Nanobody mutations against a Pseudomonadota SDR family oxidoreductase

The target is an SDR family NAD(P)-dependent oxidoreductase from Pseudomonadota.

Target sequence: MTNTTKTALVTGASRGIGRAIAERLANDGYCVIVNYAGNKESAQETVNIIQAKGGQAVAIQANIARGLG

Starting nanobody, numbered sequentially along the chain: EVQLVESGGGLVQPGGSLRLSCTASGMVSSNTLWGWYRQAPGNQRELAATIVMGTFLLYADSVKGRFTISRDKNTVYLQMNSLKPEDTAVYYCHLVIIPRYSPNPEYWGQGTQVTVSS

Predicted complex (target, then binder):
């Protein structure tokens, strides 16, 4: 039996609507990847909020939006 | 305290292949993010590849289709095919442990040089 925790990537999750989506996914049992480009502190705040409620999250620095082509 | 040891770097010709390995000291859980970052001289460090919770894979566009990240227990690998001069960089192993109800410990390797000489 393997761990079936689902993982979700949320861009723009450092604040606002993206943060709310990340919190909802974490509450639904996802491990949430909080993607950021330059503001690690805001991304870490979203991670901290999720963890305070017992969820799993991790911040990752990547320029995902720059990769759209 | 977890220590990460990278290996497998070196000098290759364009079009060649290398396989990087990174091994964590001690046992780590499957609830992890493993990644490879790279930094070329004069550039900011950038993500090349990551594997999250053993199942979620993400690659930089510049390496997609050429690099493959994989994990076996305490070791993560980066298979690098069709190497180009622009892949020349120091490659860093990155590990984040993602426990429930606790902060995420983060670890970095010391780096391994990859040089693709034209």
């Amino acid at each position: 039996m393997t761990n079936t925790t689902k993982t979700a990537l949320v861009t723009g999750a450092s604040r606002g609507i993206g943060r709310a989506i990340a919190e909802r996914l974490a509450n639904d049992g996802y491990c949430v990847i909080v993607n950021y480009a330059g503001n690690k502190e805001s991304a870490q705040e979203t991670v901290n909020i999720i963890q305070a409620k017992g969820g799993q999250a991790v911040a990752i620095q990547a320029n995902i939006a720059r990769g759209l082509g | 305290e977890v220590q990460l040891v990278e290996s497998g770097g070196g000098l290759v010709q364009p079009g060649g292949s290398l396989r990087l390995s990174c091994t964590a000291s001690g046992m780590v859980s499957s609830n992890t993010l493993w990644g490879w970052y790279r930094q070329a001289p004069g550039n900011q460090r950038e993500l090349a590849a990551t594997i999250v919770m053993g199942t979620f894979l993400l690659y930089a566009d510049s390496v997609k289709g050429r690099f493959t990240i994989s994990r076996d227990k305490n070791t993560v690998y980066l298979q690098m095919n069709s190497l180009k001069p622009e892949d020349t960089a120091v490659y860093y192993c990155h590990l984040v442990i993602i426990p429930r109800y606790s902060p995420n410990p983060e670890y970095w390797g010391q780096g391994t040089q990859v040089t693709v000489s034209s």

All structures and effects here are computed rather than measured, with each outcome resting on how a prediction model scores the interface.

Trial 1. L58G removes a side chain in the binder's CDR2 that rests against target I64. The mutant is level with the parent by the score and is not kept. Glycine only grazes target I64, A65 and G67. Binder L47 shifts from target I60 to I64 and binder F56 reaches target R66, so rearranged neighbors may make up for the missing leucine.

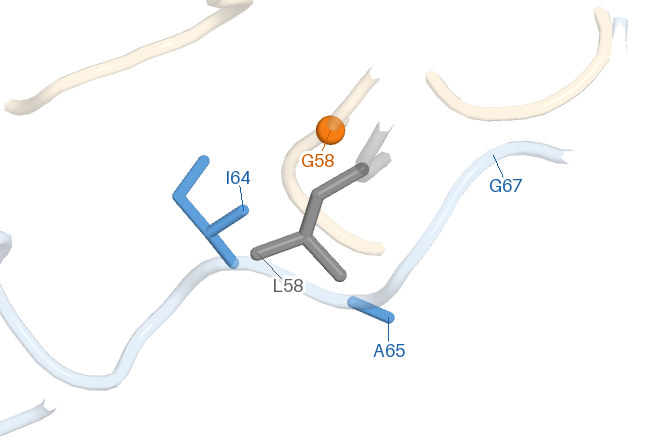
L58G beside target I64, A65 and G67, with the old side chain in gray, the new one in orange and target residues in blue. Here and below, any dashes link polar atoms that lie close in one sampled model; the text goes by what most predictions agree on, which may be fewer bonds.

Trial 2. G54E adds a side chain at a CDR2 position that has no consistent contact with the target. It is predicted to improve binding and becomes the parent. The glutamate lies against target N3 and hydrogen-bonds to its backbone, while binder S30 gains packing and hydrogen bonds with the same residue. The benefit probably comes from drawing the target's N-terminal segment into the interface.

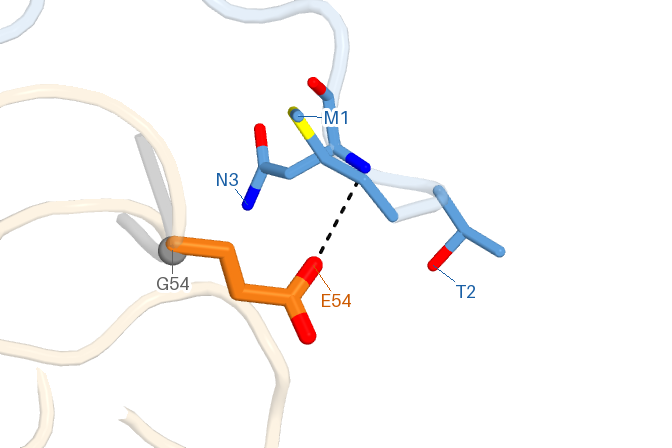
G54E with target M1, T2 and N3.

Trial 3. M53Y puts an aromatic ring in place of the CDR2 methionine that touches target T5 and C31. The mutation is expected to hurt, and the parent stays. The model cannot place this complex reliably, so there are no new contacts to interpret. A rigid ring may fit poorly where a flexible chain lay.

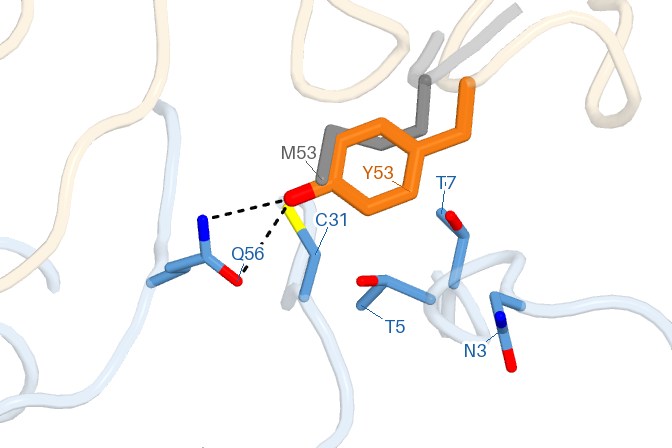
M53Y with target N3, T5, T7, C31 and Q56.

Trial 4. I98K changes a CDR3 isoleucine that sits against target C31, Q56 and V58 and hydrogen-bonds to Q56 through its backbone. Lysine is computed to be unfavorable and is dropped. Again no trustworthy arrangement emerges, though burying a charge against this largely nonpolar strand surface would plausibly be costly.

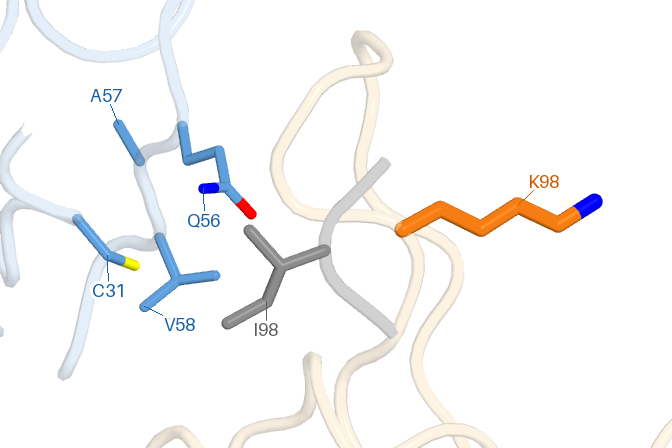
I98K with target C31, Q56, A57 and V58.

Trial 5. P99R replaces a CDR3 proline that only brushes target Q51, G55 and Q56. This is expected to enhance affinity greatly, and it joins G54E in the parent. The backbone of R99 hydrogen-bonds to target Q51, while binder I98 loses its backbone bond to target Q56. Proline has no amide hydrogen and restricts the chain, so removing it may let the loop settle against the target's helix. The contacts show no specific role for the arginine's charge.

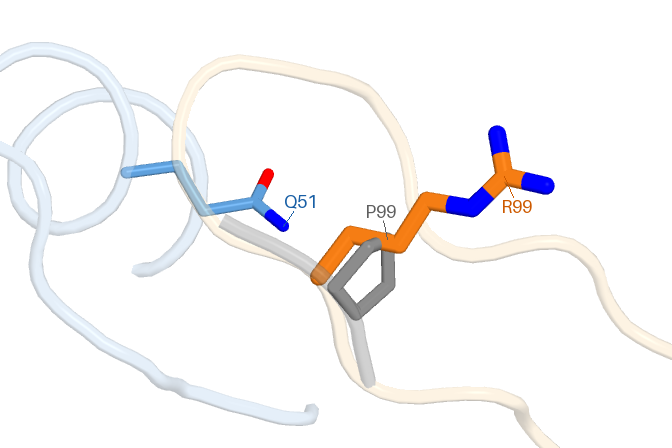
P99R with target Q51.

Trial 6. L58I moves the branch point of a binder side chain that, in the current parent, contacts target L9 and I64. The mutant is superior by the score and is carried forward. Isoleucine meets target I33 instead, while binder T50 loses its packing with target I60 and binder E106 loses a salt bridge to target K40. Since glycine was tolerated here in an earlier parent, the gain may reflect a good fit near I33 more than a need for bulk.

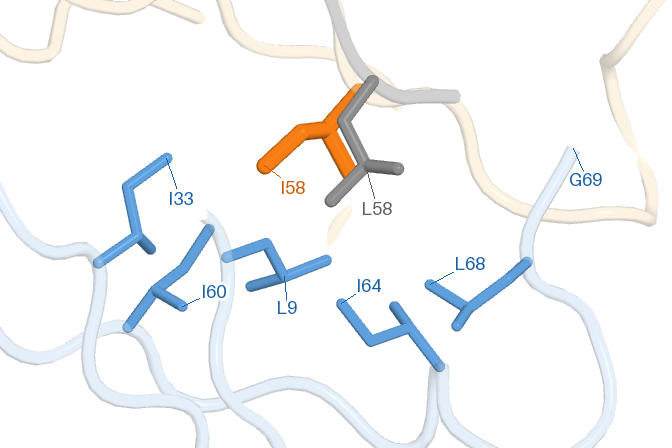
L58I with target L9, I33, I60 and I64.

Trial 7. Y101R alters a CDR3 tyrosine that covers target A52, K53 and G54 and shares a backbone-to-backbone hydrogen bond with target Q51. Predicted binding is essentially unchanged, so tyrosine stays. Arginine keeps the Q51 bond and the G54 contact and adds a hydrogen bond to the backbone of A52, which may offset the lost ring packing.

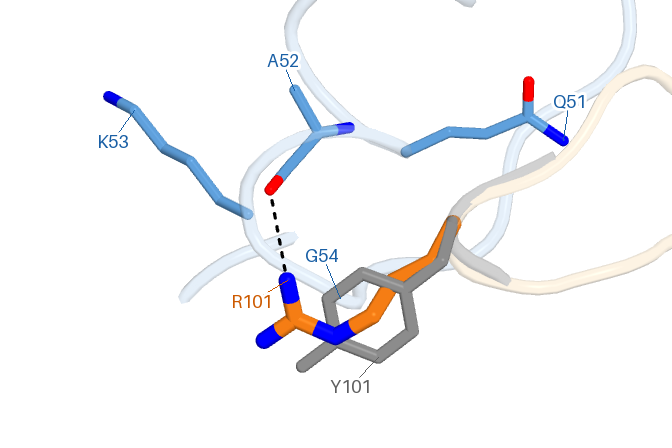
Y101R with target Q51, A52, K53 and G54.

Trial 8. Y101L puts a smaller, aliphatic residue in place of the same tyrosine over target A52, K53 and G54. It is expected neither to help nor to hurt, and is not adopted. Leucine retains only the G54 contact and the backbone bond to Q51. Three quite different side chains share these two features, which suggests that they matter more than the residue's identity.

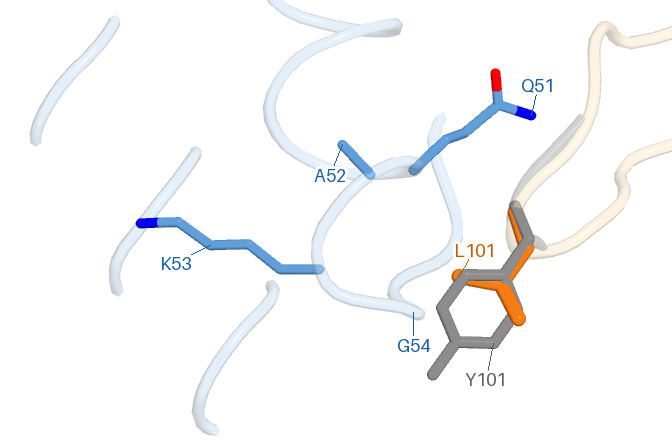
Y101L with target Q51, A52, K53 and G54.

Trial 9. M53L substitutes a branched hydrophobic residue for the binder methionine, which now touches target N3 as well as T5 and C31. The mutation is predicted to impair binding severely and is rejected. Leucine reaches the same three residues, and binder N31 gains a hydrogen bond to target Q56. However, binder E54 loses its hold on target N3, and binder S30 loses its backbone bond there. A small change in shape seems to disturb the surrounding network.

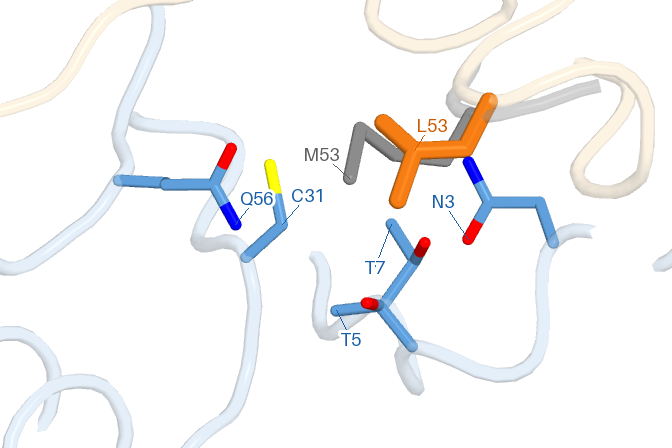
M53L with target N3, T5, T7, C31 and Q56.

Trial 10. N104S shortens a CDR3 asparagine that hydrogen-bonds to both target Q51 and the backbone of target A57. Serine is expected to reduce affinity, so asparagine is retained. The Q51 bond survives but the A57 bond does not, probably because a short hydroxyl side chain cannot bridge helix and strand as the amide does.

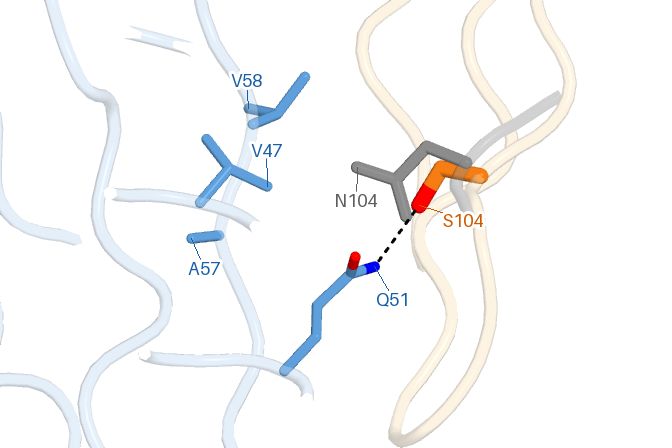
N104S with target V47, Q51, A57 and V58.

Trial 11. N31D gives a negative charge to a CDR1 residue that hydrogen-bonds to target N3. The change is computed to be neutral, and the parent stands. Aspartate keeps that bond and adds one to target Q56. The extra bond may do little more than repay the cost of drawing a charged group away from water.

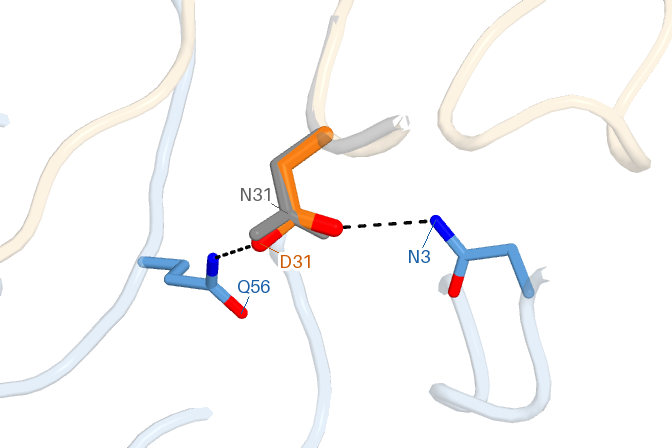
N31D with target N3 and Q56.

Trial 12. F56I removes a CDR2 aromatic ring that spans target T7, L9 and I33. The mutant is inferior by the score and is set aside. Isoleucine still touches T7 and I33 but misses L9, and binder E54 no longer lies against target N3. This strand surface appears to need the breadth of the ring as well as its hydrophobicity.

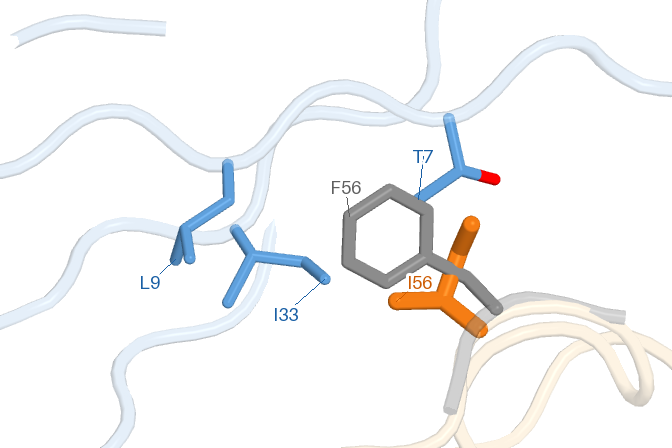
F56I with target T7, L9 and I33.

Trial 13. S102H enlarges a CDR3 residue whose backbone hydrogen-bonds to target Q51. No real change in affinity is expected, and serine remains. Histidine makes the same bond and adds nothing, which is consistent with a side chain that faces away from the target.

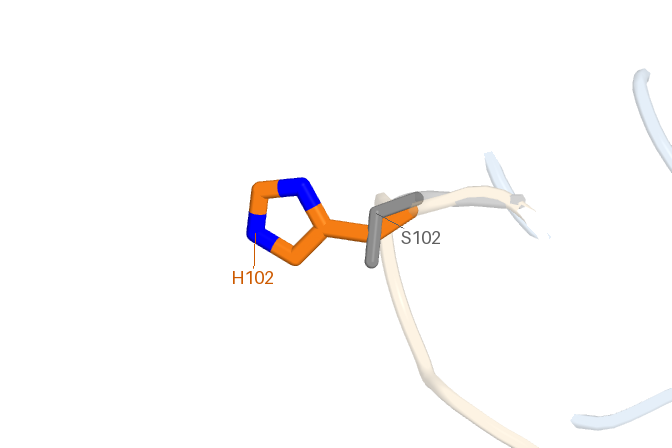
S102H, with no target residue near enough to be drawn.

Trial 14. M53Q places a polar side chain of similar length where the binder methionine meets target N3, T5 and C31. It is computed to be strongly unfavorable and is discarded. Glutamine keeps T5 and C31 and hydrogen-bonds to target T7, while binder N31 bonds to target Q56. Yet both position 53 and binder S30 lose contact with target N3, and the new polar bonds apparently cannot compensate.

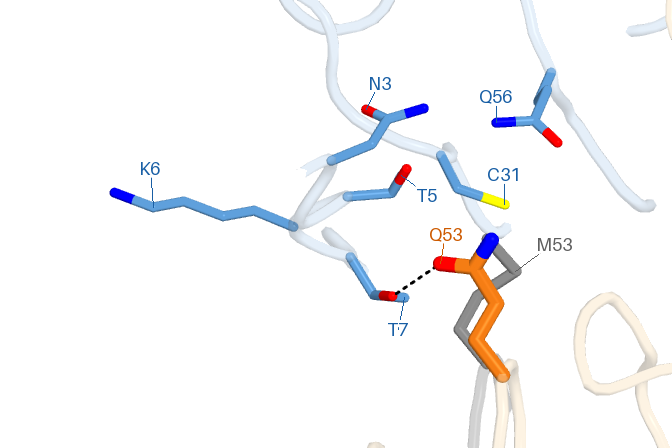
M53Q with target N3, T5, T7, C31 and Q56.

Trial 15. M53H tries a polar ring in place of that methionine, against target N3, T5 and C31. Histidine is far inferior by the score, so methionine stays. The pattern repeats that of glutamine, with bonds gained to target T7 and Q56 and the contacts of binder S30 and position 53 with target N3 lost. Taken together, the substitutions suggest that a slender, flexible, nonpolar chain fits here while letting its neighbors hold N3.

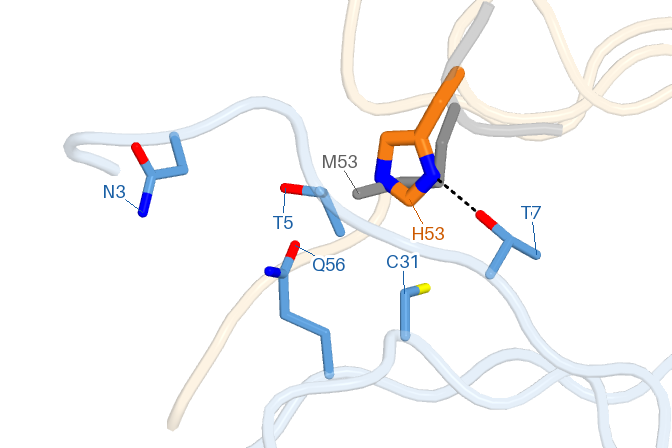
M53H with target N3, T5, T7, C31 and Q56.

Trial 16. T50I makes a CDR2 residue at the fringe of target I60 more hydrophobic. The mutant ties with the parent by the score and is not kept. Isoleucine does press against I60, and binder D61 reaches target R66, but binder L33 and L47 both lose I60. The new packing seems merely to replace existing packing.

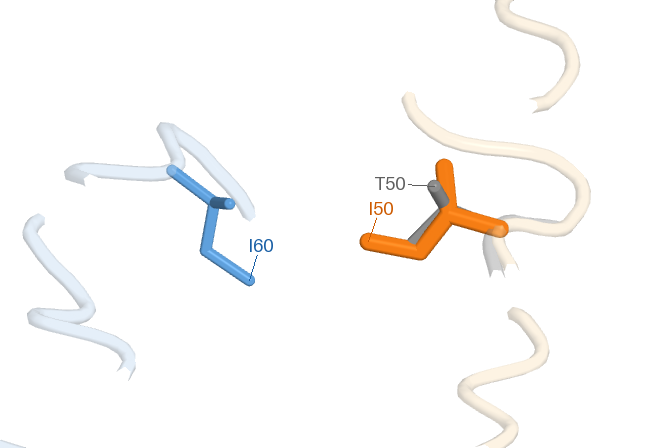
T50I with target I60.

Trial 17. E106I removes the charge from a CDR3 glutamate that is only in marginal contact with target K40. It is predicted to leave binding about the same, and the parent is unchanged. Isoleucine finds no lasting partner on the target. The salt bridge had already gone in trial 6, so there was probably little to lose.

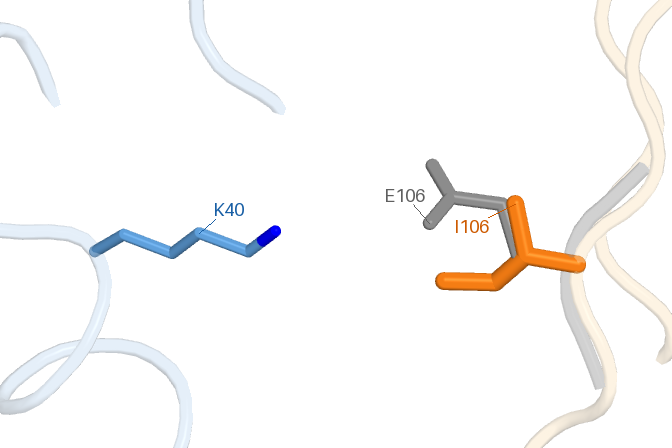
E106I with target K40.

Trial 18. L33V trims a CDR1 leucine that lies across target V58 and I60. This is expected to reduce affinity sharply, and leucine is kept. Valine reaches only V58, binder L47 also loses I60, and binder S30 gives up part of its contact with target N3. The leucine's length probably supports the seating of the wider interface.

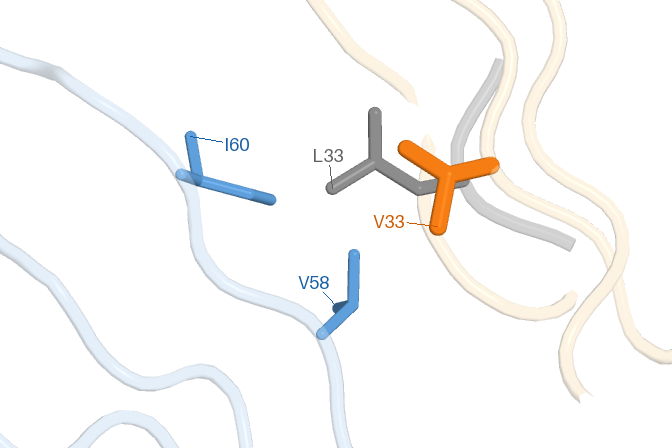
L33V with target V58 and I60.

Trial 19. E54S shortens the CDR2 glutamate that rests on target N3 and bonds to its backbone. The effect is computed to be negligible, so glutamate stays. Serine and binder S30 now touch target M1, and the backbone of binder M53 hydrogen-bonds to N3. The gain in trial 2 therefore seems to depend on engaging the N-terminal segment, with no need for a negative charge.

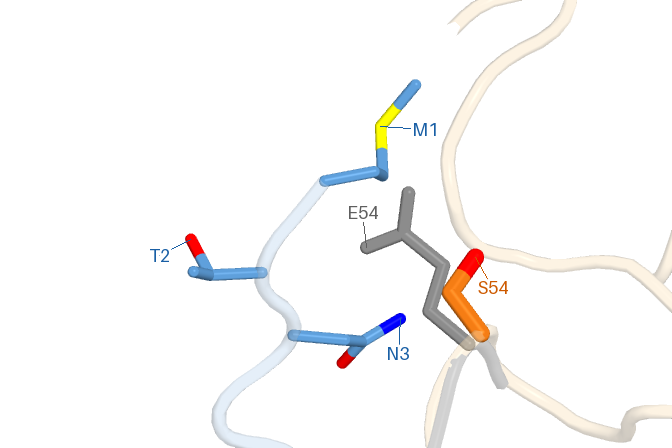
E54S with target M1, T2 and N3.

The best design carries G54E, L58I and P99R. It is far superior to the starting nanobody by the score, and its interface is modelled with confidence.

Final sequence: EVQLVESGGGLVQPGGSLRLSCTASGMVSSNTLWGWYRQAPGNQRELAATIVMETFLIYADSVKGRFTISRDKNTVYLQMNSLKPEDTAVYYCHLVIIRRYSPNPEYWGQGTQVTVSS

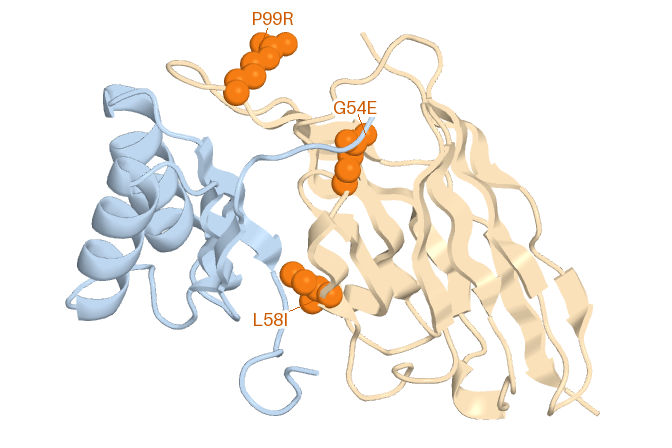
The whole final complex, with the target in pale blue, the binder in pale orange and the side chains that differ from the start as orange spheres.

Against this target, the predictions favor well-fitted hydrophobic side chains over the strands. These are binder L33 across target V58 and I60, the F56 ring across target T7, L9 and I33, I58 against target I33, and I98 against target C31, Q56 and V58. Binder M53, on target N3, T5 and C31, outperforms every replacement tried. Framework Y37 and L47 also contact the target, but their importance is untested.

Around this core, the predictions favor polar contacts in two places. The target's N-terminal segment is held by binder S30, N31 and a residue such as glutamate or serine at 54. Target Q51 is held by the CDR3 backbone at 99, 101 and 102, with arginine much preferred to proline at 99, and by the N104 amide, which also reaches target A57. Binder positions 31, 50, 101, 102 and 106 tolerate the changes tried but gain nothing from them. The changes to avoid are smaller side chains at binder positions 33, 56 and 104, a positive charge at 98, and branched, aromatic or polar replacements for M53.